The binder covers one flank of a response regulatory domain-containing protein from Desulfobacteraceae. This surface consists of a short β-strand, the loops at its ends and the neighbouring helices, and it mixes hydrophobic side chains with lysines and glutamates. The binder is an 83-residue minibinder. Every structure and every effect on binding described here comes from computation, not from measurement.

Target sequence: MCRSFLVVDDSKSMRSAIKRTILRAGFDDLKIFEAKDGKEALCLIESTPIDLIITDYNMPEMDGFEFITILKGKRDYKDIPVLLMTGEINEDKLEKFKNIGVNVHIKKDIKPEEIKPILSFTLNKFE

Starting binder sequence: QPLPKGARNVLYMTFEDKDGRRYEVRMYLRPFKRKEDGKEGPFFLIILVIRDEKNKDPDKDEYLILVVRADDLEIVEIERIKN

Each variant is built from the template, meaning the best design so far, and is compared with it. Mutations always refer to the binder. The starting sequence is the first template, and the prediction cannot place it on the target with confidence.

The variant carrying R8N and L11F is predicted to impair binding. Both mutations lie in the binder's first strand, where one removes a positive charge and the other replaces an aliphatic side chain with an aromatic ring. Neither template nor variant docks reliably, so contacts cannot explain the loss. The template is kept.

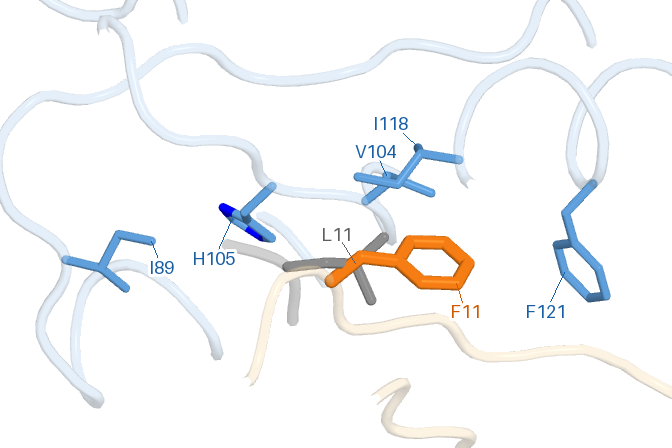
L11F is shown with target residues I89, V104, H105, I118 and F121, with the old side chain in gray, the new one in orange and the target's residues in blue. Throughout, dashed lines are the polar contacts of just the one model drawn; the description keeps to bonds found in a majority of the models.

F44W, in the third strand, and L73A, in a loop, are together expected to leave binding about the same. In this model W44 rests against target E113 and E114, while the small A73 only grazes target K116, P117 and S120. The template has no dependable contacts to compare with these, and the variant is not adopted.

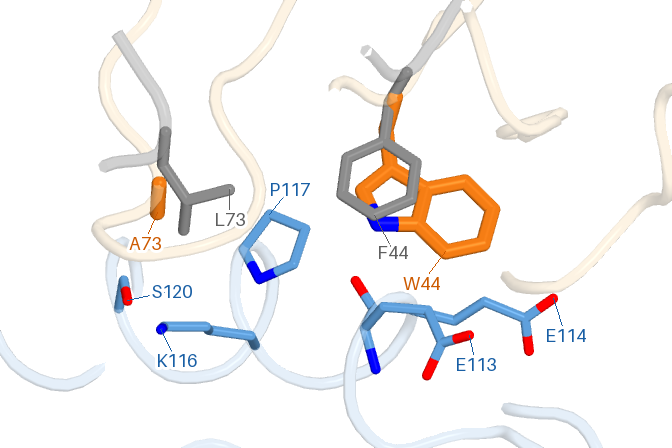
F44W and L73A are shown with target residues E113, E114, K116, P117 and S120.

Combining N9P with L73N is expected to hurt binding. Proline lacks a backbone NH and generally fits poorly in a strand, and asparagine makes loop position 73 polar. Either could be costly, but the binder's placement remains uncertain and no particular contact can be blamed.

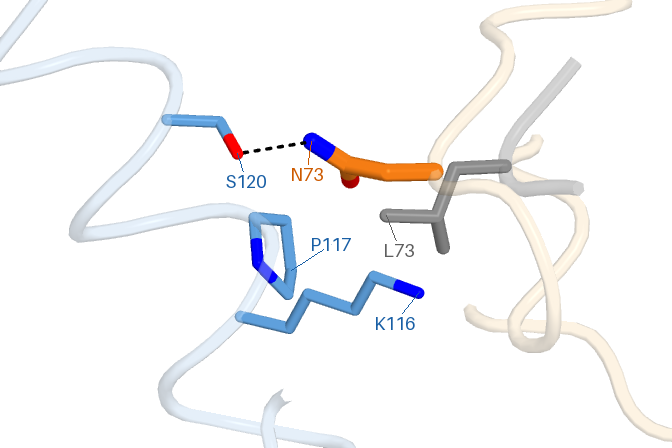
L73N is shown with target residues K116, P117 and S120.

When N9I accompanies L73N instead, the variant is again predicted to impair binding. Isoleucine normally suits a strand, so the backbone limitations of proline cannot account for both results. This model also lacks a trustworthy interface, and both position 9 variants are set aside.

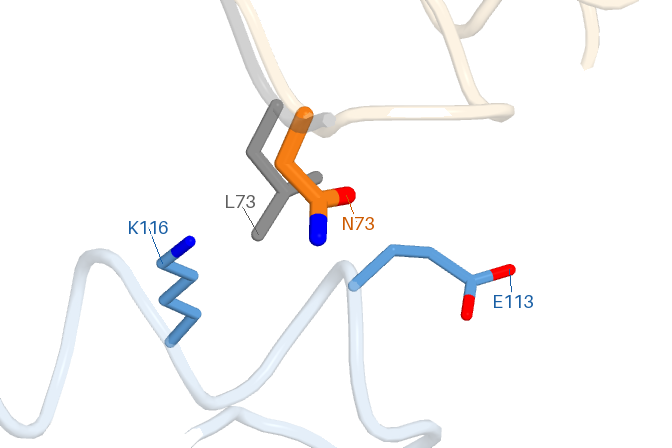
L73N is shown with target residues E113 and K116, with the old binder laid onto the new pose.

D72T with L73N makes little difference to predicted binding. These adjacent loop mutations remove a negative charge and a hydrophobic side chain, and the pose stays unresolved. The result suggests that the two preceding losses owe something to position 9, although D72T could be masking a cost of L73N. The template is unchanged.

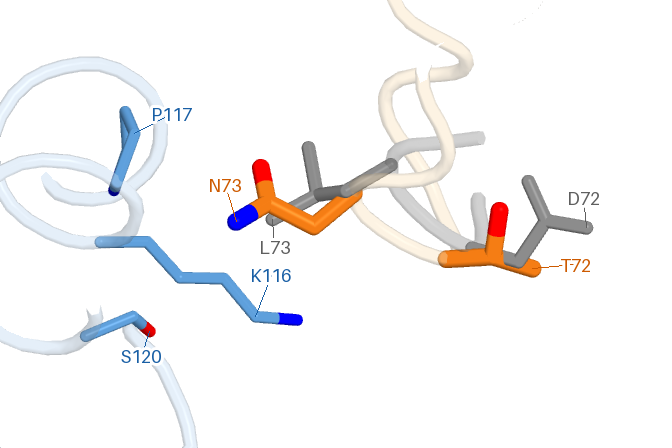
D72T and L73N are shown with target residues K116, P117 and S120.

The pair L11I and T14N is expected to hurt binding. In the first strand, position 11 gains a β-branched side chain and position 14 loses one. With no reliable docking before or after, the cause is unclear, and neither mutation is kept.

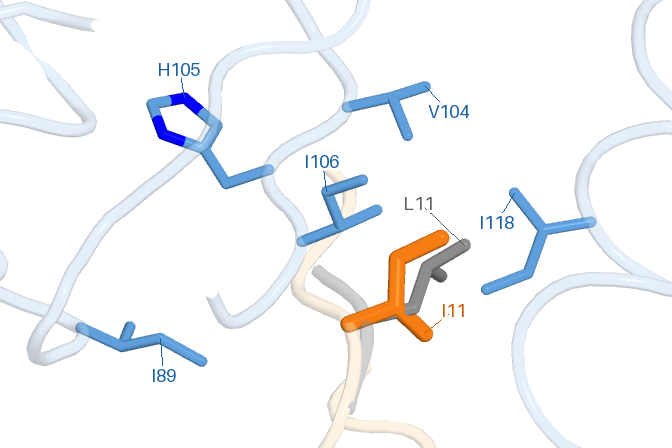
L11I is shown with target residues I89, V104, H105, I106 and I118.

Y12Q together with F44N is also predicted to impair binding. Aromatic rings in the first and third strands give way to polar amides, reducing the hydrophobic surface available for folding or binding. That is a plausible cost, but the uncertain pose offers no contacts to support it. The starting sequence remains the template.

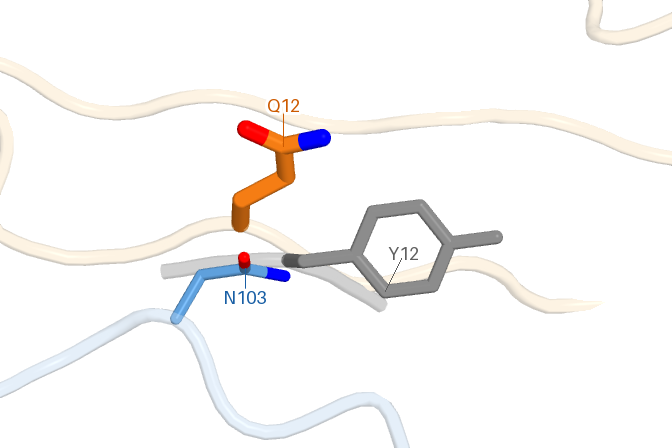
Y12Q is shown with target residue N103, with the old binder laid onto the new pose.

N9L with D37G is predicted to improve binding greatly. The binder now takes a defined position, with its first strand running alongside the target's strand. L9 lies against target I89, a hydrophobic pairing that suits leucine better than asparagine, while G37 sits in a loop with no lasting target contact.

L9 is the more obvious contributor, but glycine may help the loop turn, and the two mutations are not tested separately. Hydrophobicity at position 9 does not guarantee a gain, since the N9I variant fares poorly; side-chain shape or the accompanying mutation may make the difference. The N9L and D37G variant becomes the template.

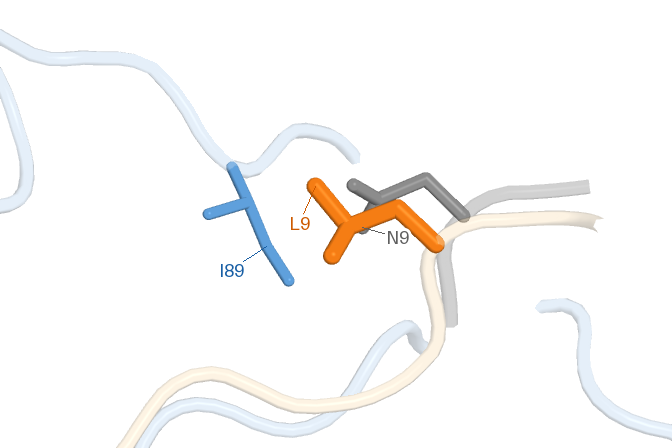
N9L is shown with target residue I89.

Adding V10I and E53D to this template is expected to hurt binding. Like valine, I10 forms a backbone hydrogen bond with target K107 and touches target I110 and I118. The clearer change is at loop position 53, where glutamate forms a salt bridge with target K98 and aspartate, one methylene shorter, hardly reaches it. Loss of that bridge is the likeliest cause, and a new contact between binder F44 and target E113 does not make up the deficit. The variant is dropped.

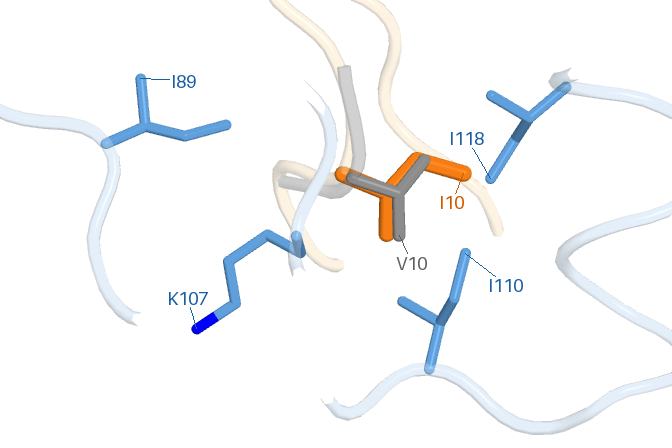
V10I is shown with target residues I89, K107, I110 and I118.

L29S and I47V, in the second and third strands, are jointly predicted to improve binding. L29 lies against target E114 and I118. Serine gives up I118 but stays against E114 and hydrogen-bonds to it, making it a natural partner for the carboxylate. Position 47 has no persistent target contact with either side chain.

The surrounding interface also shifts. Binder M13 gains target I118 and binder F15 gains target F121, while binder M27 loses F121 and binder V10 exchanges target I110 and I118 for E114. The benefit may come from the hydrogen bond, this repacking or an indirect effect of V47. Both mutations join N9L and D37G in the new template.

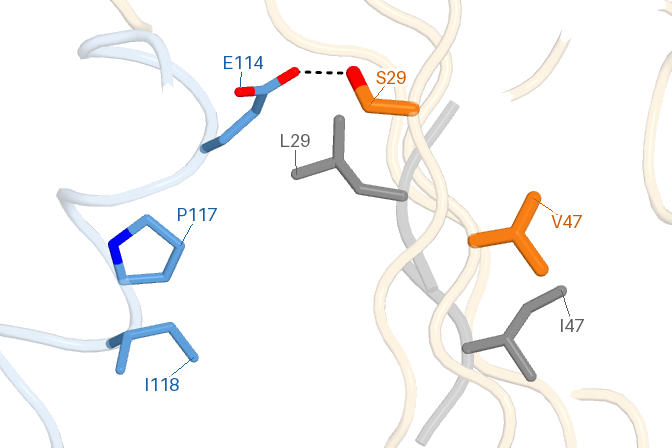
L29S and I47V are shown with target residues E114, P117 and I118.

For Y12L with M13I, the prediction is that binding is severely impaired. In the template, Y12 lies against target L94 and H105, and M13 reaches target V104, I118 and F121. L12 keeps L94 and the backbone hydrogen bond to H105, but trades its packing against H105 for target I89. I13 keeps V104 and I118 but loses F121, as does binder F15. Shorter, branched side chains appear to fill this central region less well, and the template stands.

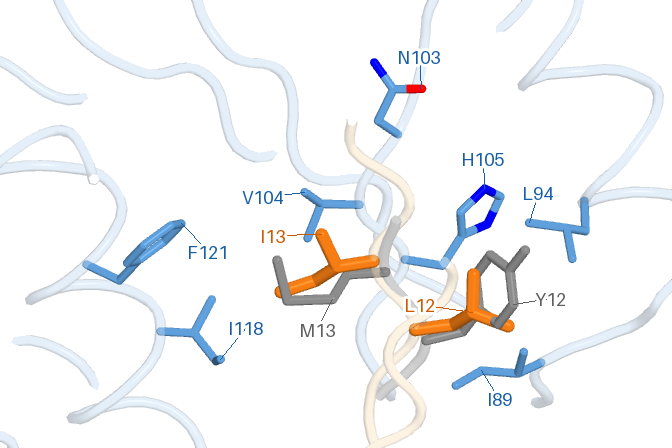
Y12L and M13I are shown with target residues I89, L94, N103, V104, H105, I118 and F121.

Q1S with F15L is expected to have essentially no effect on binding. Neither residue at the N-terminus engages the target steadily, and L15 meets target F121 as phenylalanine does. An aromatic ring therefore seems dispensable at position 15, and the accompanying loss of contact between binder M13 and target I118 appears to be tolerated. With no gain, the variant is not carried forward.

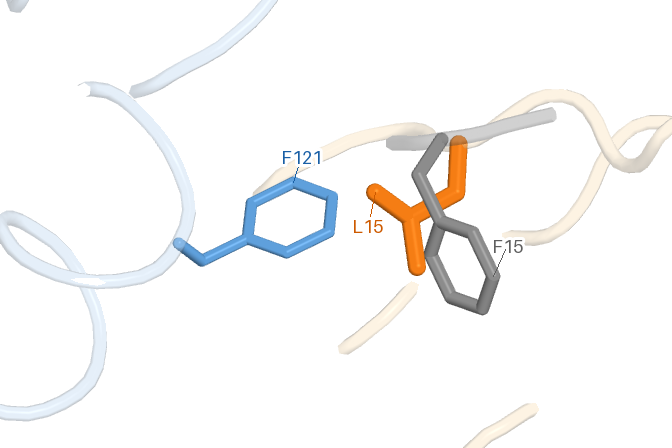
F15L is shown with target residue F121.

Introducing S29K and F44R is predicted to impair binding. K29 replaces the serine hydrogen bond to target E114 with a salt bridge, but it also comes close to the like-charged target K111. F44 rests against target K111 and E113, whereas R44 only brushes E113. Binder I46 picks up E113 as binder V68 loses it, and binder R8 loses both its salt bridge to E114 and its hydrogen bond to the backbone of target D109.

The adjacent glutamates might seem to invite positive charge. Here, however, the added charge probably suffers from the nearby lysine and competes with R8 for E114. Neither mutation is retained.

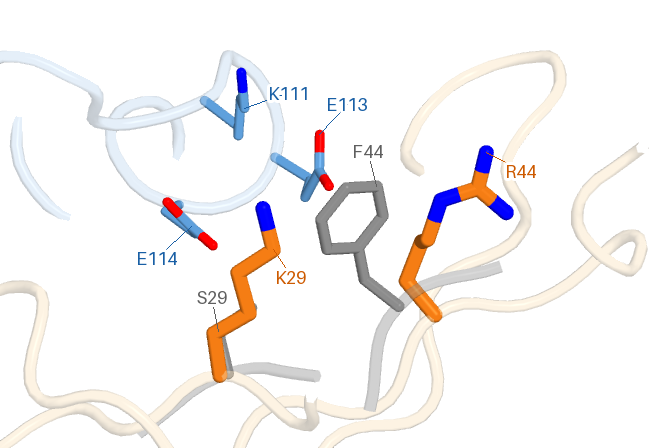
S29K and F44R are shown with target residues K111, E113 and E114.

T14S combined with M27K is expected to hurt binding badly. In the template, T14 hydrogen-bonds to target N103 through both backbone and side chain, and M27 in the second strand lies against target E114 and I118. The variant can no longer be placed with confidence. Serine keeps a hydroxyl, so a charge introduced beside the hydrophobic I118 is the stronger suspect, although serine's weaker preference for strands may contribute. The variant is discarded.

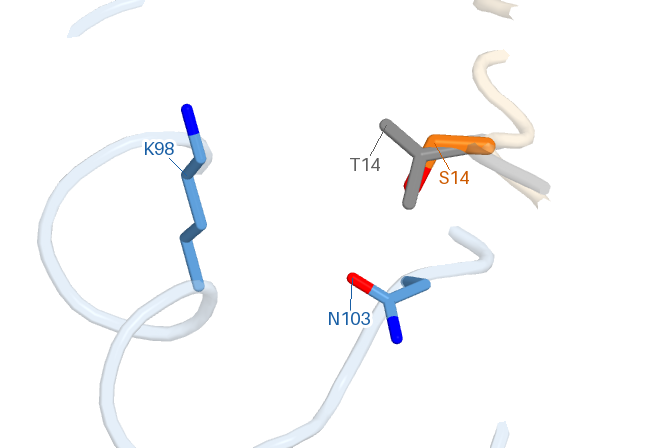
T14S is shown with target residues K98 and N103.

M13K with R22N is predicted to impair binding sharply. K13 retains only target V104, losing I118 and F121, and binder F15 again parts from F121. R22, in the second strand, makes just a glancing contact with target N103, and N22 makes no stable one. The damage more probably arises at position 13, where lysine offers length but brings a charged tip to a hydrophobic patch. The template is kept.

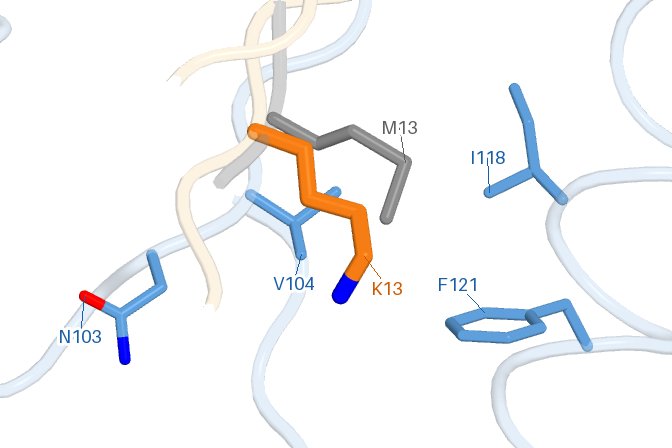
M13K is shown with target residues N103, V104, I118 and F121.

M13L paired with A70V is likewise expected to hurt binding greatly. Although hydrophobic, L13 also holds only target V104. Loop residue 70 touches target E113 as either alanine or valine, but elsewhere binder F15 loses target F121, F44 loses target K111 and L73 loses target A25. The variant is rejected.

All the position 13 variants separate both M13's replacement and F15 from target F121. Each carries a second mutation, but the shared pattern suggests that this site needs a side chain that is long, flexible and nonpolar, as methionine is.

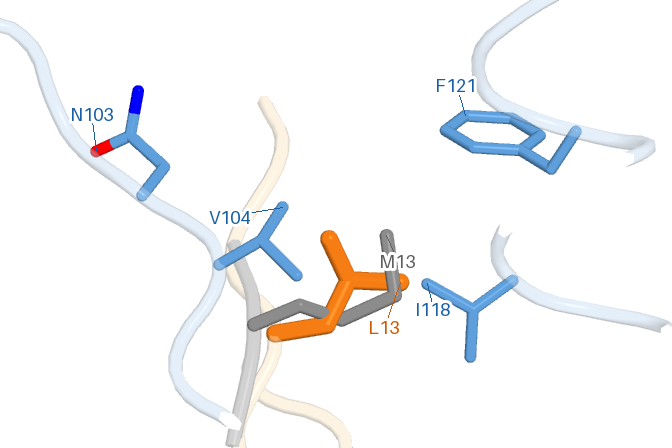
M13L is shown with target residues N103, V104, I118 and F121.

Y12Q with F44H is predicted to impair binding. Q12 preserves the backbone hydrogen bond to target H105 and the contact with target L94 but, like leucine, no longer lies against H105. H44 stays against target E113 and adds a hydrogen bond to it, yet loses target K111, while binder A70 loses E113. The new polar bond apparently does not repay the lost packing, and the template is unchanged.

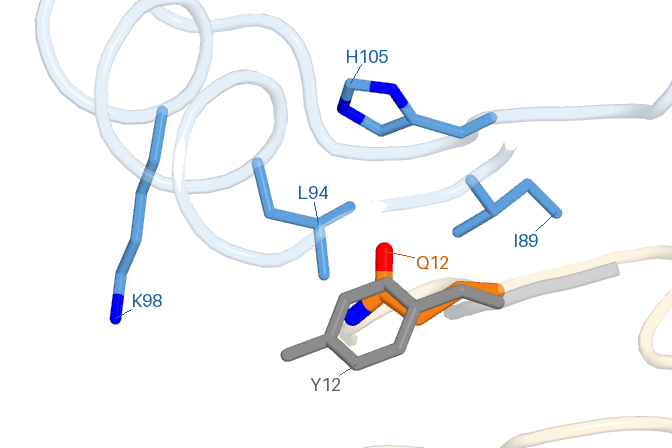
Y12Q is shown with target residues I89, L94, K98 and H105.

The best design overall carries N9L, L29S, D37G and I47V. It has a confidently modelled interface and is predicted to bind far better than the starting sequence.

Final binder sequence: QPLPKGARLVLYMTFEDKDGRRYEVRMYSRPFKRKEGGKEGPFFLIVLVIRDEKNKDPDKDEYLILVVRADDLEIVEIERIKN

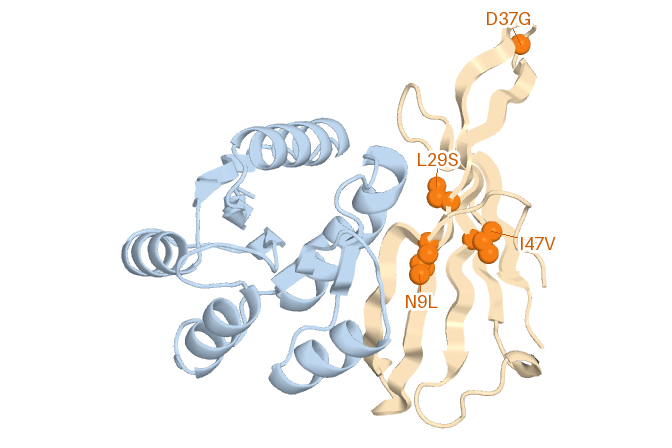
The whole final complex is shown with the target in pale blue, the binder in pale orange and the side chains that differ from the start as orange spheres.

The predictions favor a binder that pairs a strand with the target's own, through backbone hydrogen bonds from binder V10, Y12 and T14 to target K107, H105 and N103. Along this strand they favor leucine at position 9 against target I89, an aromatic tyrosine at 12 against L94 and H105, and methionine at 13 across V104, I118 and F121. Binder L11 and M27 complete the hydrophobic cover of target I118, and either phenylalanine or leucine serves at 15 against F121.

Around this core, the preferred model pairs binder E53 with target K98, R26 with E91, and R8 with D109 and E114. It places a small hydrogen-bond donor at 29 beside target E114, phenylalanine at 44 against K111 and E113, and leucine at 73 against A25 and the helix beginning at P112. Because mutations come in pairs, the individual preferences remain inferences. The predictions argue against branched or charged residues at 13, lysine at 27, loss of the ring at 12, a shorter acid at 53, polar replacements at 44, and added positive charge near target K111.